Designing an antibody Fv against an antibiotic biosynthesis monooxygenase

How can an antibody grip a surface where flexible, charged arginines lie among prolines, a glutamine and an aspartate? Polar groups that give up water need new partners, while nonpolar patches need a close fit. This largely helical site on an antibiotic biosynthesis monooxygenase from Actinomycetota poses both problems.

Target sequence: MQAAGVTDDSARVVTVFRSRLREDAGANGYYELTAKLDARARAMPGFVDAKTFTAADGERVTVVTFDNAEHQRAWGQDPEHREAQRRGREEFYSEYSISVCEERHRGVFRRG

Starting Fv: VH: QITLKESGPTLVKPTQTLTLTCTFSGFSIDSVAVWVSWIRQPPGKALEWLASIYWNDEKYYNPSLKSRLTVTKDTSKNQVVLTMTNMDPVDTATYYCARIEDFAFAYWGQGTLVTVSS VL: DIQMTQSPSSLSTSVGDRVTITCRASQDIDDDLAWYQQKPGKAPKLLIYDADKLQSGVASRFSGSGSGTDFTFTISSLQPEDVATYFCQQYDTLTFTFGQGTKLEIK

Predicted starting complex, target first:
Amino acid sequence: MQAAGVTDDSARVVTVFRSRLREDAGANGYYELTAKLDARARAMPGFVDAKTFTAADGERVTVVTFDNAEHQRAWGQDPEHREAQRRGREEFYSEYSISVCEERHRGVFRRG
Amino acid sequence: QITLKESGPTLVKPTQTLTLTCTFSGFSIDSVAVWVSWIRQPPGKALEWLASIYWNDEKYYNPSLKSRLTVTKDTSKNQVVLTMTNMDPVDTATYYCARIEDFAFAYWGQGTLVTVSS
Amino acid sequence: DIQMTQSPSSLSTSVGDRVTITCRASQDIDDDLAWYQQKPGKAPKLLIYDADKLQSGVASRFSGSGSGTDFTFTISSLQPEDVATYFCQQYDTLTFTFGQGTKLEIK
């Protein structure tokens, strides 16, 4: 028998954050702040993974995964994370979008 | 059923220290992402946020009152305690504890009126 | 800190009327705004969060709109039990601030 959380608690939650940086973001402390937030997110209960990709045109995509909706919501409600989002609007980003998605299916391939 | 209840003195003399306790039921103050705040309301005036405490023991204070405020939690009693030093008649207010849900205060205690007078 | 200014400070109207209250933030707060109802001697009750989302268990005659600096709270058809003070609160910053309130009465 699957654990009691098999229904709703087994669904991982994936956050897709797309952004473009302002030219002065680095001078305003963007990289220092994001390093602190990365460490904080990794210490949250239910953290699975986070990775940032940069497209050829400079657009950035960060994908953050938590093991369930409760833990992802806890990260979204984190006061330091919230303050950083506010600073992002004012100091770091020229544009961004956020999608929070329940994982309906996951497949993995590795050669080895 | 989530409930919050404030307790402490209703009358305090000027210069004394006020200590208020908020007791919670229906949730643990150590639950992930739980944070609880103290808010006051002078008679007929606007609400004023005082302090918050987060599940991981991080604390946040109203900058204008920070030197007078201390918030702590007692996990074993499921309580949060506010201490406010050097009370003055202008601090007469109803004091509330409240819990944040999605950054809004979704749960409030009934409030306790604290009168500061000689 | 972010100042929240409500208008009007008081309002007297009739049962069945549409009620509109506004709240203005001193800076852009996105949609990080809540509306509360407070009856005399009672704790505030959360009605609206994220500017336009109705709290669970709150009657559908209550609604909110706006983003940025200008926000509106509406009661579509005033009921006798809606006599209260209404106020907004921003939570864009961790230094939460509240509007001064609008006292609503029935003629």
């Amino acid at each position: 028998m699957q654990a009691a959380g098999v229904t709703d608690d087994s669904a991982r939650v994936v956050t897709v954050f797309r952004s473009r940086l302002r030219e002065d973001a680095g001078a305003n402390g963007y990289y220092e702040l994001t390093a602190k937030l990365d460490a904080r997110a990794r210490a949250m209960p239910g953290f699975v993974d986070a990775k940032t990709f940069t497209a050829a045109d400079g657009e950035r995509v960060t994908v953050v995964t938590f093991d369930n909706a409760e833990h992802q919501r806890a990260w979204g409600q984190d006061p330091e994370h919230r303050e950083a989002q506010r600073r992002g609007r004012e100091e770091f980003y020229s544009e961004y979008s956020i999608s929070v998605c329940e994982e309906r299916h996951r497949g993995v391939f590795r050669r080895g | 059923q989530i409930t919050l209840k404030e307790s402490g003195p209703t009358l305090v003399k000027p210069t004394q220290t006020l200590t208020l306790t908020c007791t919670f039921s229906g949730f643990s103050i150590d639950s992930v992402a739980v944070w609880v705040s103290w808010i006051r309301q002078p008679p007929g005036k606007a609400l004023e946020w005082l302090a918050s405490i987060y599940w991981n023991d991080e604390k946040y204070y109203n900058p204008s009152l920070k030197s007078r405020l201390t918030v702590t939690k007692d996990t074993s009693k499921n309580q949060v305690v506010l201490t406010m030093t050097n009370m003055d008649p202008v601090d007469t207010a109803t004091y509330y504890c409240a819990r944040i849900e999605d950054f809004a205060f979704a749960y409030w205690g009934q409030g306790t009126l604290v009168t500061v007078s000689s | 800190d972010i100042q929240m200014t409500q208008s009007p400070s008081s309002l007297s109207t009739s049962v069945g009327d549409r009620v509109t209250i506004t709240c203005r933030a001193s800076q852009d707060i996105d949609d990080d705004l809540a509306w509360y109802q407070q009856k005399p001697g009672k704790a505030p009750k959360l009605l609206i969060y994220d500017a336009d989302k109705l709290q669970s268990g709150v009657a559908s005659r209550f609604s909110g709109s706006g983003s940025g600096t200008d926000f509106t709270f509406t009661i579509s058809s005033l009921q006798p039990e809606d006599v209260a003070t209404y106020f907004c609160q921003q939570y864009d910053t961790l230094t939460f601030t509240f509007g001064q309130g609008t006292k609503l009465e029935i003629k």

Every structure here, and every gain, loss or lack of change, is a computational estimate rather than a measurement. H: and L: mark the binder's heavy and light chains, and residues without a prefix belong to the target. Numbering runs sequentially along each chain. Each step mutates the incumbent, the best design so far, and its mutations carry forward only if the variant becomes the new incumbent.

Step 1. Q: The mutations are H:V32Y, H:E58Y, H:Y60V and L:D32Y. H:V32 rests against P45 and A74, and H:Y60 against P79, while H:E58 and L:D32 form salt bridges with R40 and R82, respectively. Is the variant predicted to bind less well than the starting design? A: Yes, far less well. No reliable bound structure emerges. Removing two acids that pair with arginines is a plausible cause, but the four effects cannot be separated.

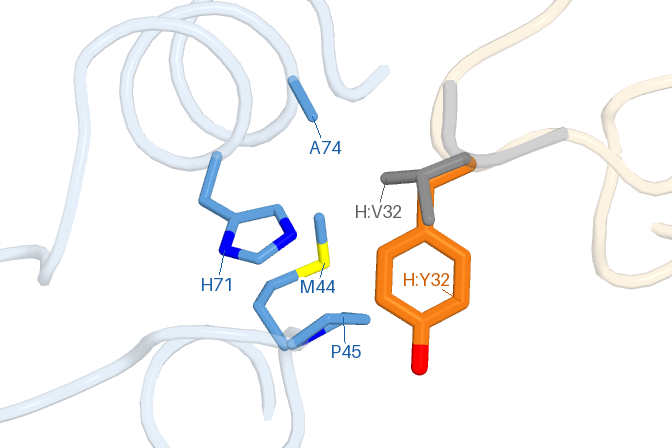
H:V32Y overlaid on the earlier pose, with the old side chain gray, the new one orange, and target residues M44, P45, H71 and A74 blue. In every panel, a dashed line is a polar contact in that particular model; the text counts only contacts that most of the models share.

Step 2. Q: Consider H:A33L, H:E101Y, L:D92Q and L:T93W. H:A33 contacts A74, H:E101 grazes Q77, L:D92 lies against R86 and pairs with R89, and L:T93 brushes R86. Is the variant expected to hold on as well as before? A: No, far less well. Its placement is uncertain, so new contacts cannot be read. Added bulk and the loss of an acid facing R89 may both contribute.

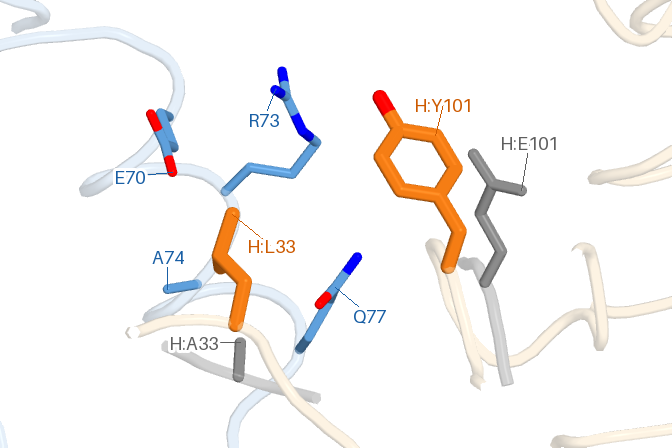
H:A33L and H:E101Y with E70, R73, A74 and Q77.

Step 3. Q: H:E58Y, H:F103S, L:D92E and L:L94F come together. H:E58 pairs with R40, H:F103 covers G76, Q77 and R82, L:D92 meets R86 and R89, and L:L94 touches P79. Is predicted binding better, worse or the same? A: Far worse, with no dependable model of the complex. Serine cannot supply phenylalanine's broad surface, though that is only one possible explanation.

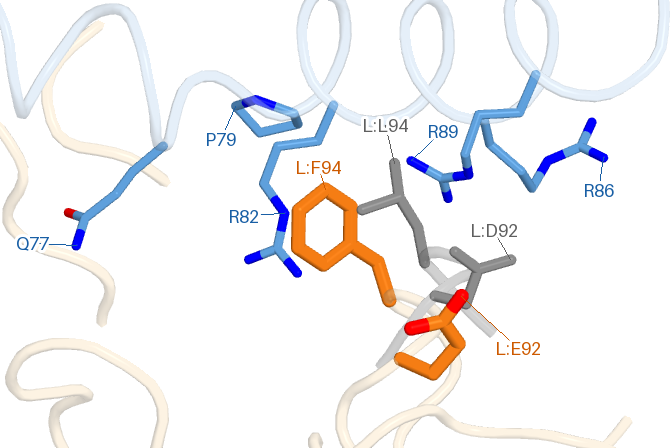
L:D92E and L:L94F with Q77, P79, R82, R86 and R89.

Step 4. Q: H:E101I replaces an acid that only grazes Q77. Is it true that predicted binding is unaffected? A: Yes, essentially, and the incumbent stays. Isoleucine makes no lasting contact with the target, which suggests that neither side chain contributes much here.

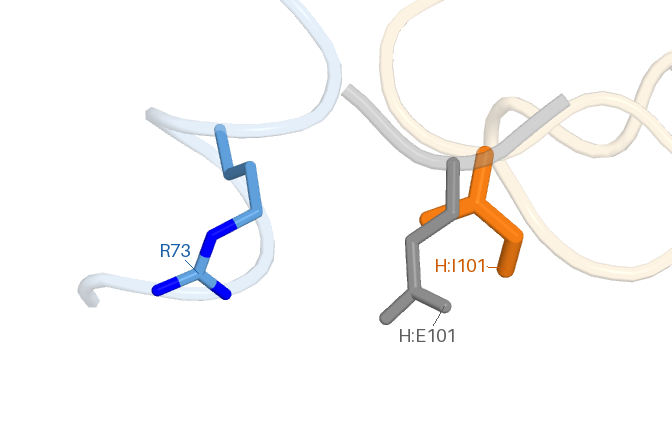
H:E101I with R73.

Step 5. Q: L:D30F puts an aromatic ring where an aspartate lies against R89. Is that a gain, a loss or neutral for computed binding? A: Neutral, so it is not kept. Phenylalanine also lies against R89. An arginine can accept either an acid or a ring as a neighbour, so the exchange may be roughly even.

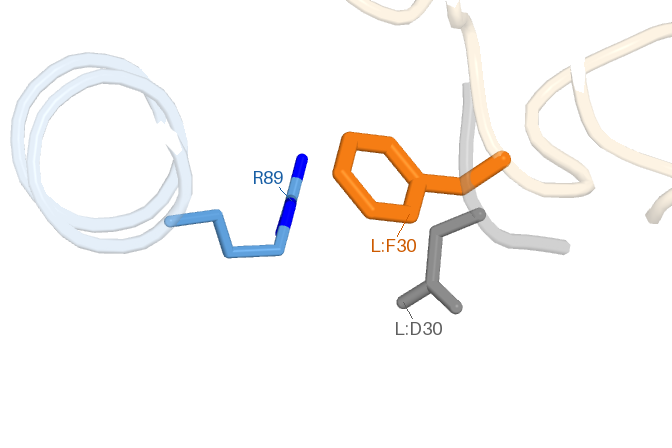
L:D30F with R89.

Step 6. Q: The mutations are H:A33G, H:Y54F, H:D102N and L:D30F. H:A33 touches A74, H:Y54 covers D78 and P79 and hydrogen-bonds to D78, H:D102 hydrogen-bonds to Q77, and L:D30 contacts R89. Is the variant predicted to bind less well than the incumbent? A: No, far better, and it becomes the incumbent. H:G33 and H:N102 each make a backbone hydrogen bond with Q77. H:F54 keeps its packing without the hydroxyl, L:F30 stays against R89, and H:W55 gains contact with M44. Since L:D30F alone is neutral, the heavy-chain mutations probably matter most, perhaps by fitting the loops around Q77.

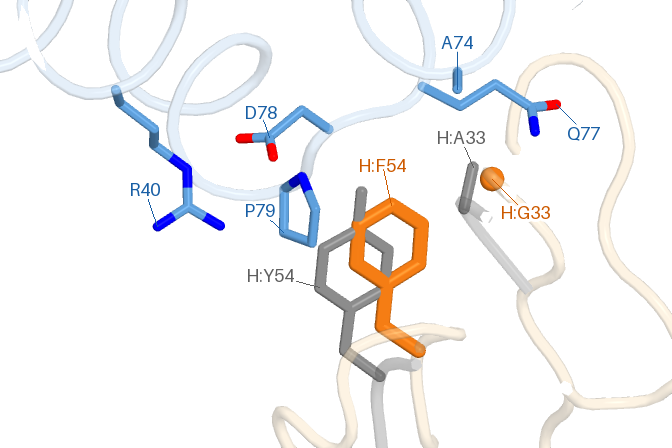
H:Y54F and H:A33G with R40, A74, Q77, D78 and P79.

Step 7. Q: Take H:D30N, H:F54Y, L:F30Y and L:D92Y. H:D30 has no stable contact, H:F54 covers D78 and P79, and L:F30 meets R89. L:D92 touches R86 and pairs with R89, but sits near the like charge of E90. Is the variant expected to hold on as well as before? A: No, less well. H:N30 remains unengaged, and H:Y54 and L:Y30 keep the packing of their predecessors. L:Y92 contacts R86 and hydrogen-bonds to E90 but lacks the salt bridge, and H:V32 loses a contact with H71. The missing charge pair or the added hydroxyls could be responsible.

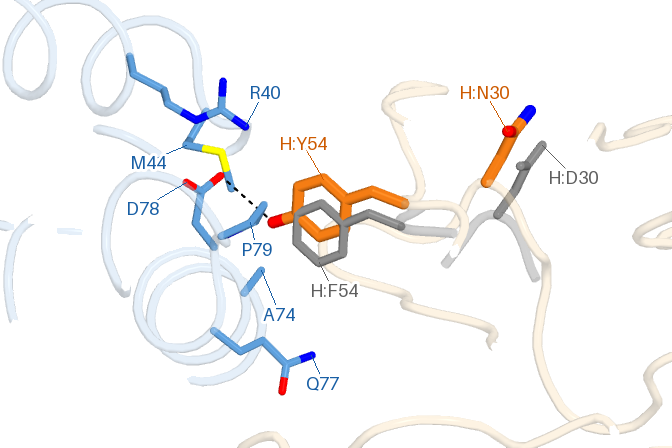
H:F54Y and H:D30N with R40, M44, A74, Q77, D78 and P79.

Step 8. Q: This variant carries H:W35T, H:N56E, L:D32Q and L:D92Q. H:W35 rests on P79, H:N56 skims R40, L:D32 pairs with R82 and R89, and L:D92 touches R86 and pairs with R89. Is modelled binding better, worse or the same? A: Far worse. The Fv cannot be placed with confidence. Glutamine is polar but uncharged, so weaker attraction to the arginines may compound the loss of the tryptophan ring.

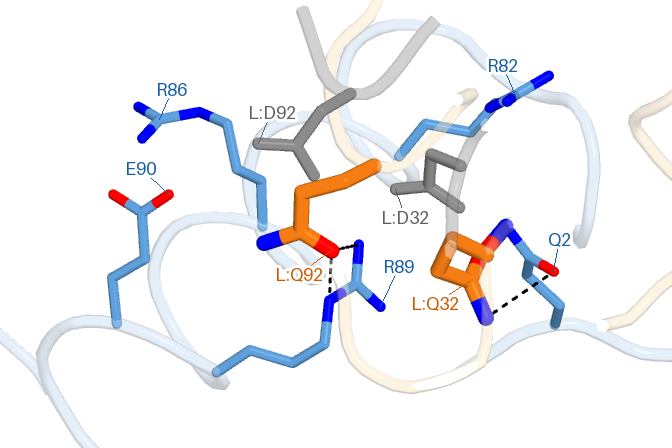
L:D92Q and L:D32Q with R82, R86, R89 and E90.

Step 9. Q: Consider H:V32A, L:D32E, L:Y91G and L:D92S. H:V32 contacts P45, H71 and A74, L:D32 pairs with R82 and R89, L:Y91 brushes R82, and L:D92 engages R86 and R89 near E90. Is it true that predicted binding is unaffected? A: No, it rises, and this is the new incumbent. L:E32 keeps both salt bridges and also lies against R82, while L:G91 makes a backbone hydrogen bond with that arginine. H:A32 retains only P45, and L:S92 just skims R82, E83 and R86. Q77 gains packing from H:F54 and a backbone hydrogen bond with H:I100. A longer acid and smaller side chains elsewhere may allow a closer fit, with less repulsion from E90, but no single mutation can take the credit.

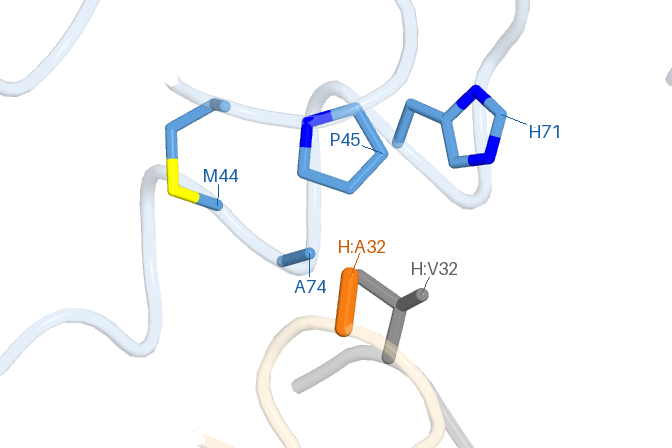
H:V32A with M44, P45, H71 and A74.

Step 10. Q: L:F30Y adds a hydroxyl to the ring beside R89. Is the predicted effect on binding a gain, a loss or neutral? A: A loss. Tyrosine still lies against R89, so the contacts do not explain the difference.

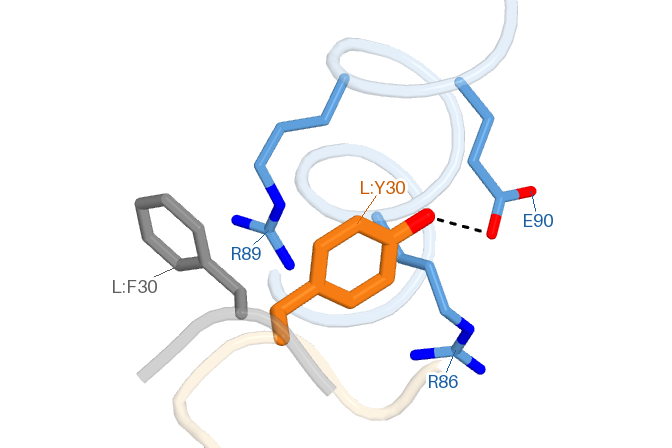
L:F30Y with R86, R89 and E90.

Step 11. Q: The mutations are H:W55F, L:E32D, L:S92W and L:L94M. H:W55 covers M44 and P45, L:E32 bridges R82 and R89, L:S92 skims R82, E83 and R86, and L:L94 touches P79. Is the variant predicted to bind less well than the incumbent? A: Yes, less well. H:F55 and L:M94 keep the same partners, and L:W92 rests on R86, but L:D32 retains only the salt bridge to R82. The acid's shorter reach may account for part of the drop.

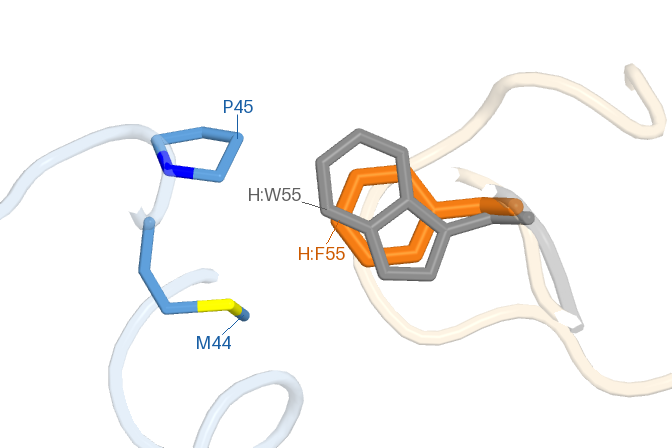
H:W55F with M44 and P45.

Step 12. Q: Take H:A32V, H:G33D, L:E32D and L:S92A. H:A32 touches P45, H:G33 lightly meets A74 and Q77, L:E32 bridges R82 and R89, and L:S92 makes only glancing contacts. Is the variant expected to hold on as well as before? A: No, far less well. H:V32 reaches P45, E70 and A74, and H:D33 pairs with R73 but approaches the acidic E70. L:D32 keeps both salt bridges, and L:A92 remains marginal. Hydrogen bonds involving backbone disappear between Q77 and both H:W35 and H:I100, and between R82 and L:G91. The larger heavy-chain residues may push the loops out of position, at a cost that a new salt bridge does not repay.

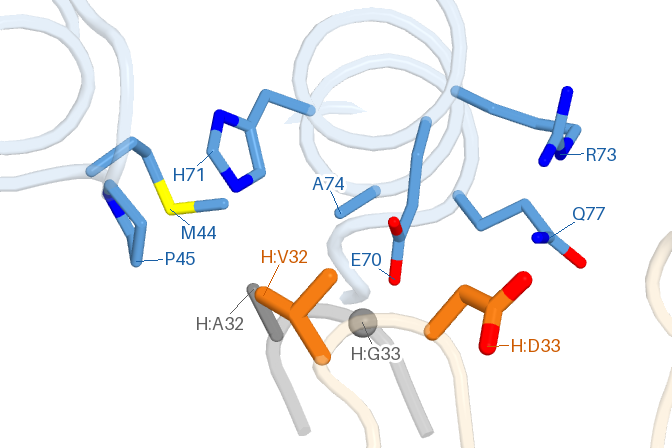
H:A32V and H:G33D with P45, E70, R73, A74 and Q77.

Step 13. Q: H:W35L, H:W55I, H:I100Q and L:E32Y come together. H:W35 hydrogen-bonds to the Q77 backbone and rests on P79, H:W55 covers M44 and P45, H:I100 has a backbone hydrogen bond with Q77, and L:E32 bridges R82 and R89. Is computed binding better, worse or the same? A: Far worse, and no trustworthy binding arrangement is found. Removing two large rings and an acid probably weakens several parts of the interface at once.

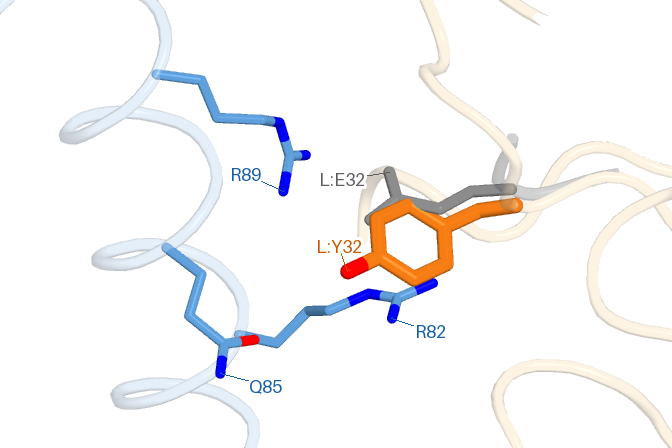
L:E32Y overlaid on the earlier pose, with R82, Q85 and R89.

Step 14. Q: H:I100L changes a residue whose contact is a backbone hydrogen bond with Q77. Is it true that predicted binding is unaffected? A: No, it rises, and the variant becomes the incumbent. Leucine keeps the same bond, so the contacts offer no explanation. Moving the side-chain branch away from the backbone might help the loop settle.

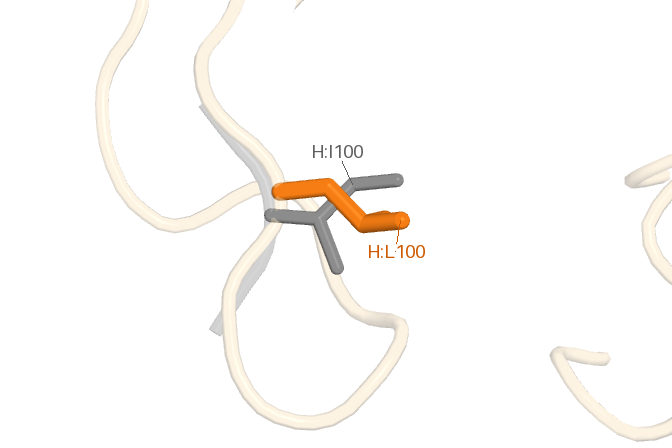
H:I100L, with no target residue near enough to be drawn.

Step 15. Q: H:W35I replaces a ring that lies against Q77 and P79 and hydrogen-bonds to the Q77 backbone. Is that a gain, a loss or neutral for modelled binding? A: A loss. Isoleucine touches Q77, but its side chain cannot donate a hydrogen bond and misses P79. H:F54 loses Q77 and D78, while H:W55 leaves P45 and picks up those two. Tryptophan therefore seems both to grip the target and to organize the other rings.

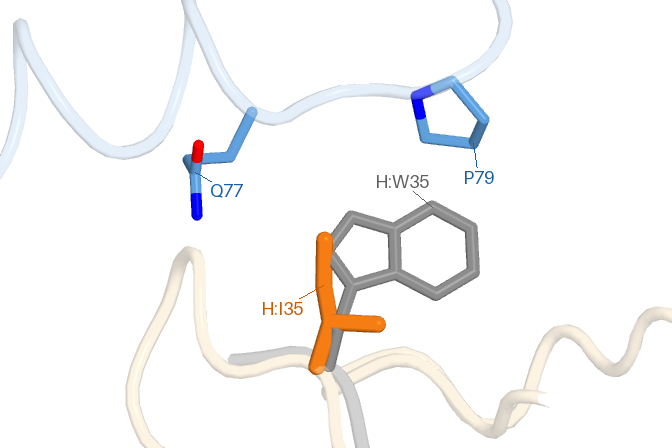
H:W35I with Q77 and P79.

Step 16. Q: Consider H:N102L, L:F30M, L:E32R and L:S92R. H:N102 has a backbone hydrogen bond with Q77, L:F30 meets R89, L:E32 bridges R82 and R89, and L:S92 grazes R82 and R86. Is the variant predicted to bind less well than the incumbent? A: Yes, far less well, with no credible bound structure. Repulsion between the new arginines and those of the target is a likely contributor.

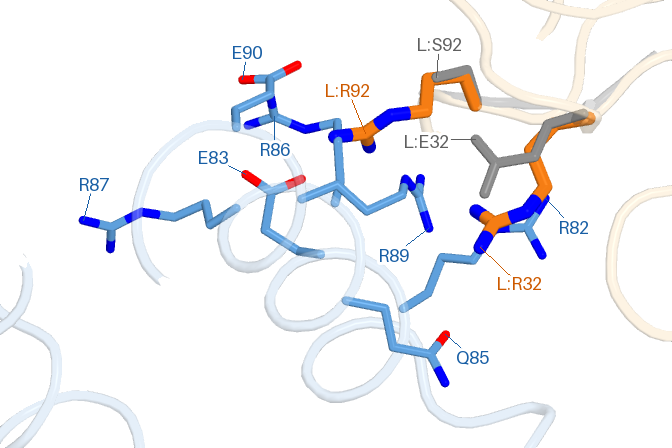
L:E32R and L:S92R overlaid on the earlier pose, with target residues including R82, R86 and R89.

Step 17. Q: L:L94G removes a side chain that rests on P79. Is the variant expected to hold on as well as before? A: No, less well. Glycine makes no persistent contact. H:F103 now reaches P79, but H:W35 loses its packing against Q77, and H:E58 comes near the like charge of E80. Leucine probably supplies nonpolar cover for the proline that this rearrangement cannot replace.

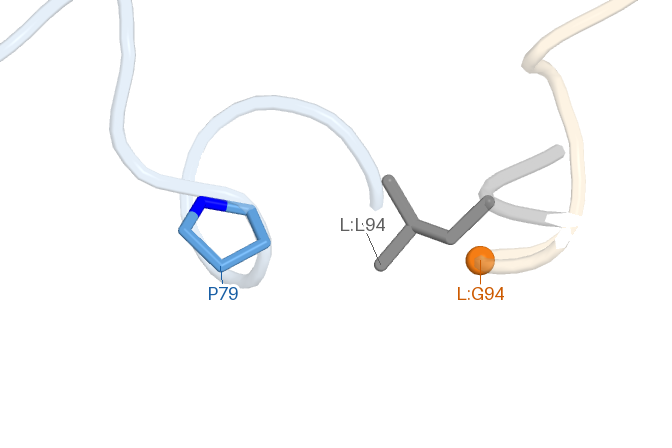
L:L94G with P79.

The best design is the incumbent from step 14, carrying H:V32A, H:A33G, H:Y54F, H:I100L, H:D102N, L:D30F, L:D32E, L:Y91G and L:D92S. It is predicted to bind far better than the start, with moderate confidence in the modelled interface.

Final Fv: VH: QITLKESGPTLVKPTQTLTLTCTFSGFSIDSAGVWVSWIRQPPGKALEWLASIFWNDEKYYNPSLKSRLTVTKDTSKNQVVLTMTNMDPVDTATYYCARLENFAFAYWGQGTLVTVSS VL: DIQMTQSPSSLSTSVGDRVTITCRASQDIFDELAWYQQKPGKAPKLLIYDADKLQSGVASRFSGSGSGTDFTFTISSLQPEDVATYFCQQGSTLTFTFGQGTKLEIK

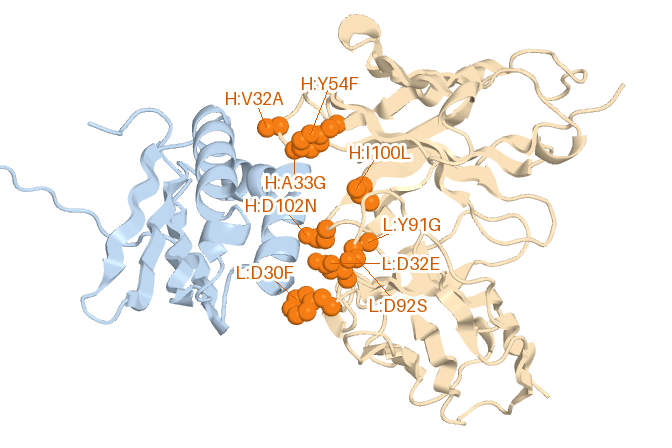
The whole final complex, with the target pale blue, the binder pale orange, and side chains that differ from the start as orange spheres.

What does this target want from a binder? The predictions favor a close fit around Q77, with backbone hydrogen bonds at H:G33, H:L100 and H:N102 and a further bond from H:W35. They favor nonpolar cover for P79 from H:W35, H:F54, H:Y60 and L:L94. Single mutations support tryptophan at H:35, leucine at L:94, and leucine over isoleucine at H:100. H:W55 extends the aromatic surface to M44 and P45, and H:F103 to Q77 and R82.

Opposite the arginines, the favored design places acids: L:E32 for R82 and R89, and H:E58 for R40. It keeps H:32, H:33, L:91 and L:92 small. These preferences are less certain, because those positions change only in groups. The predictions argue against positive charge facing the arginines, bulk at H:33, tyrosine in place of L:F30, and stripping away the side chains that cover P79.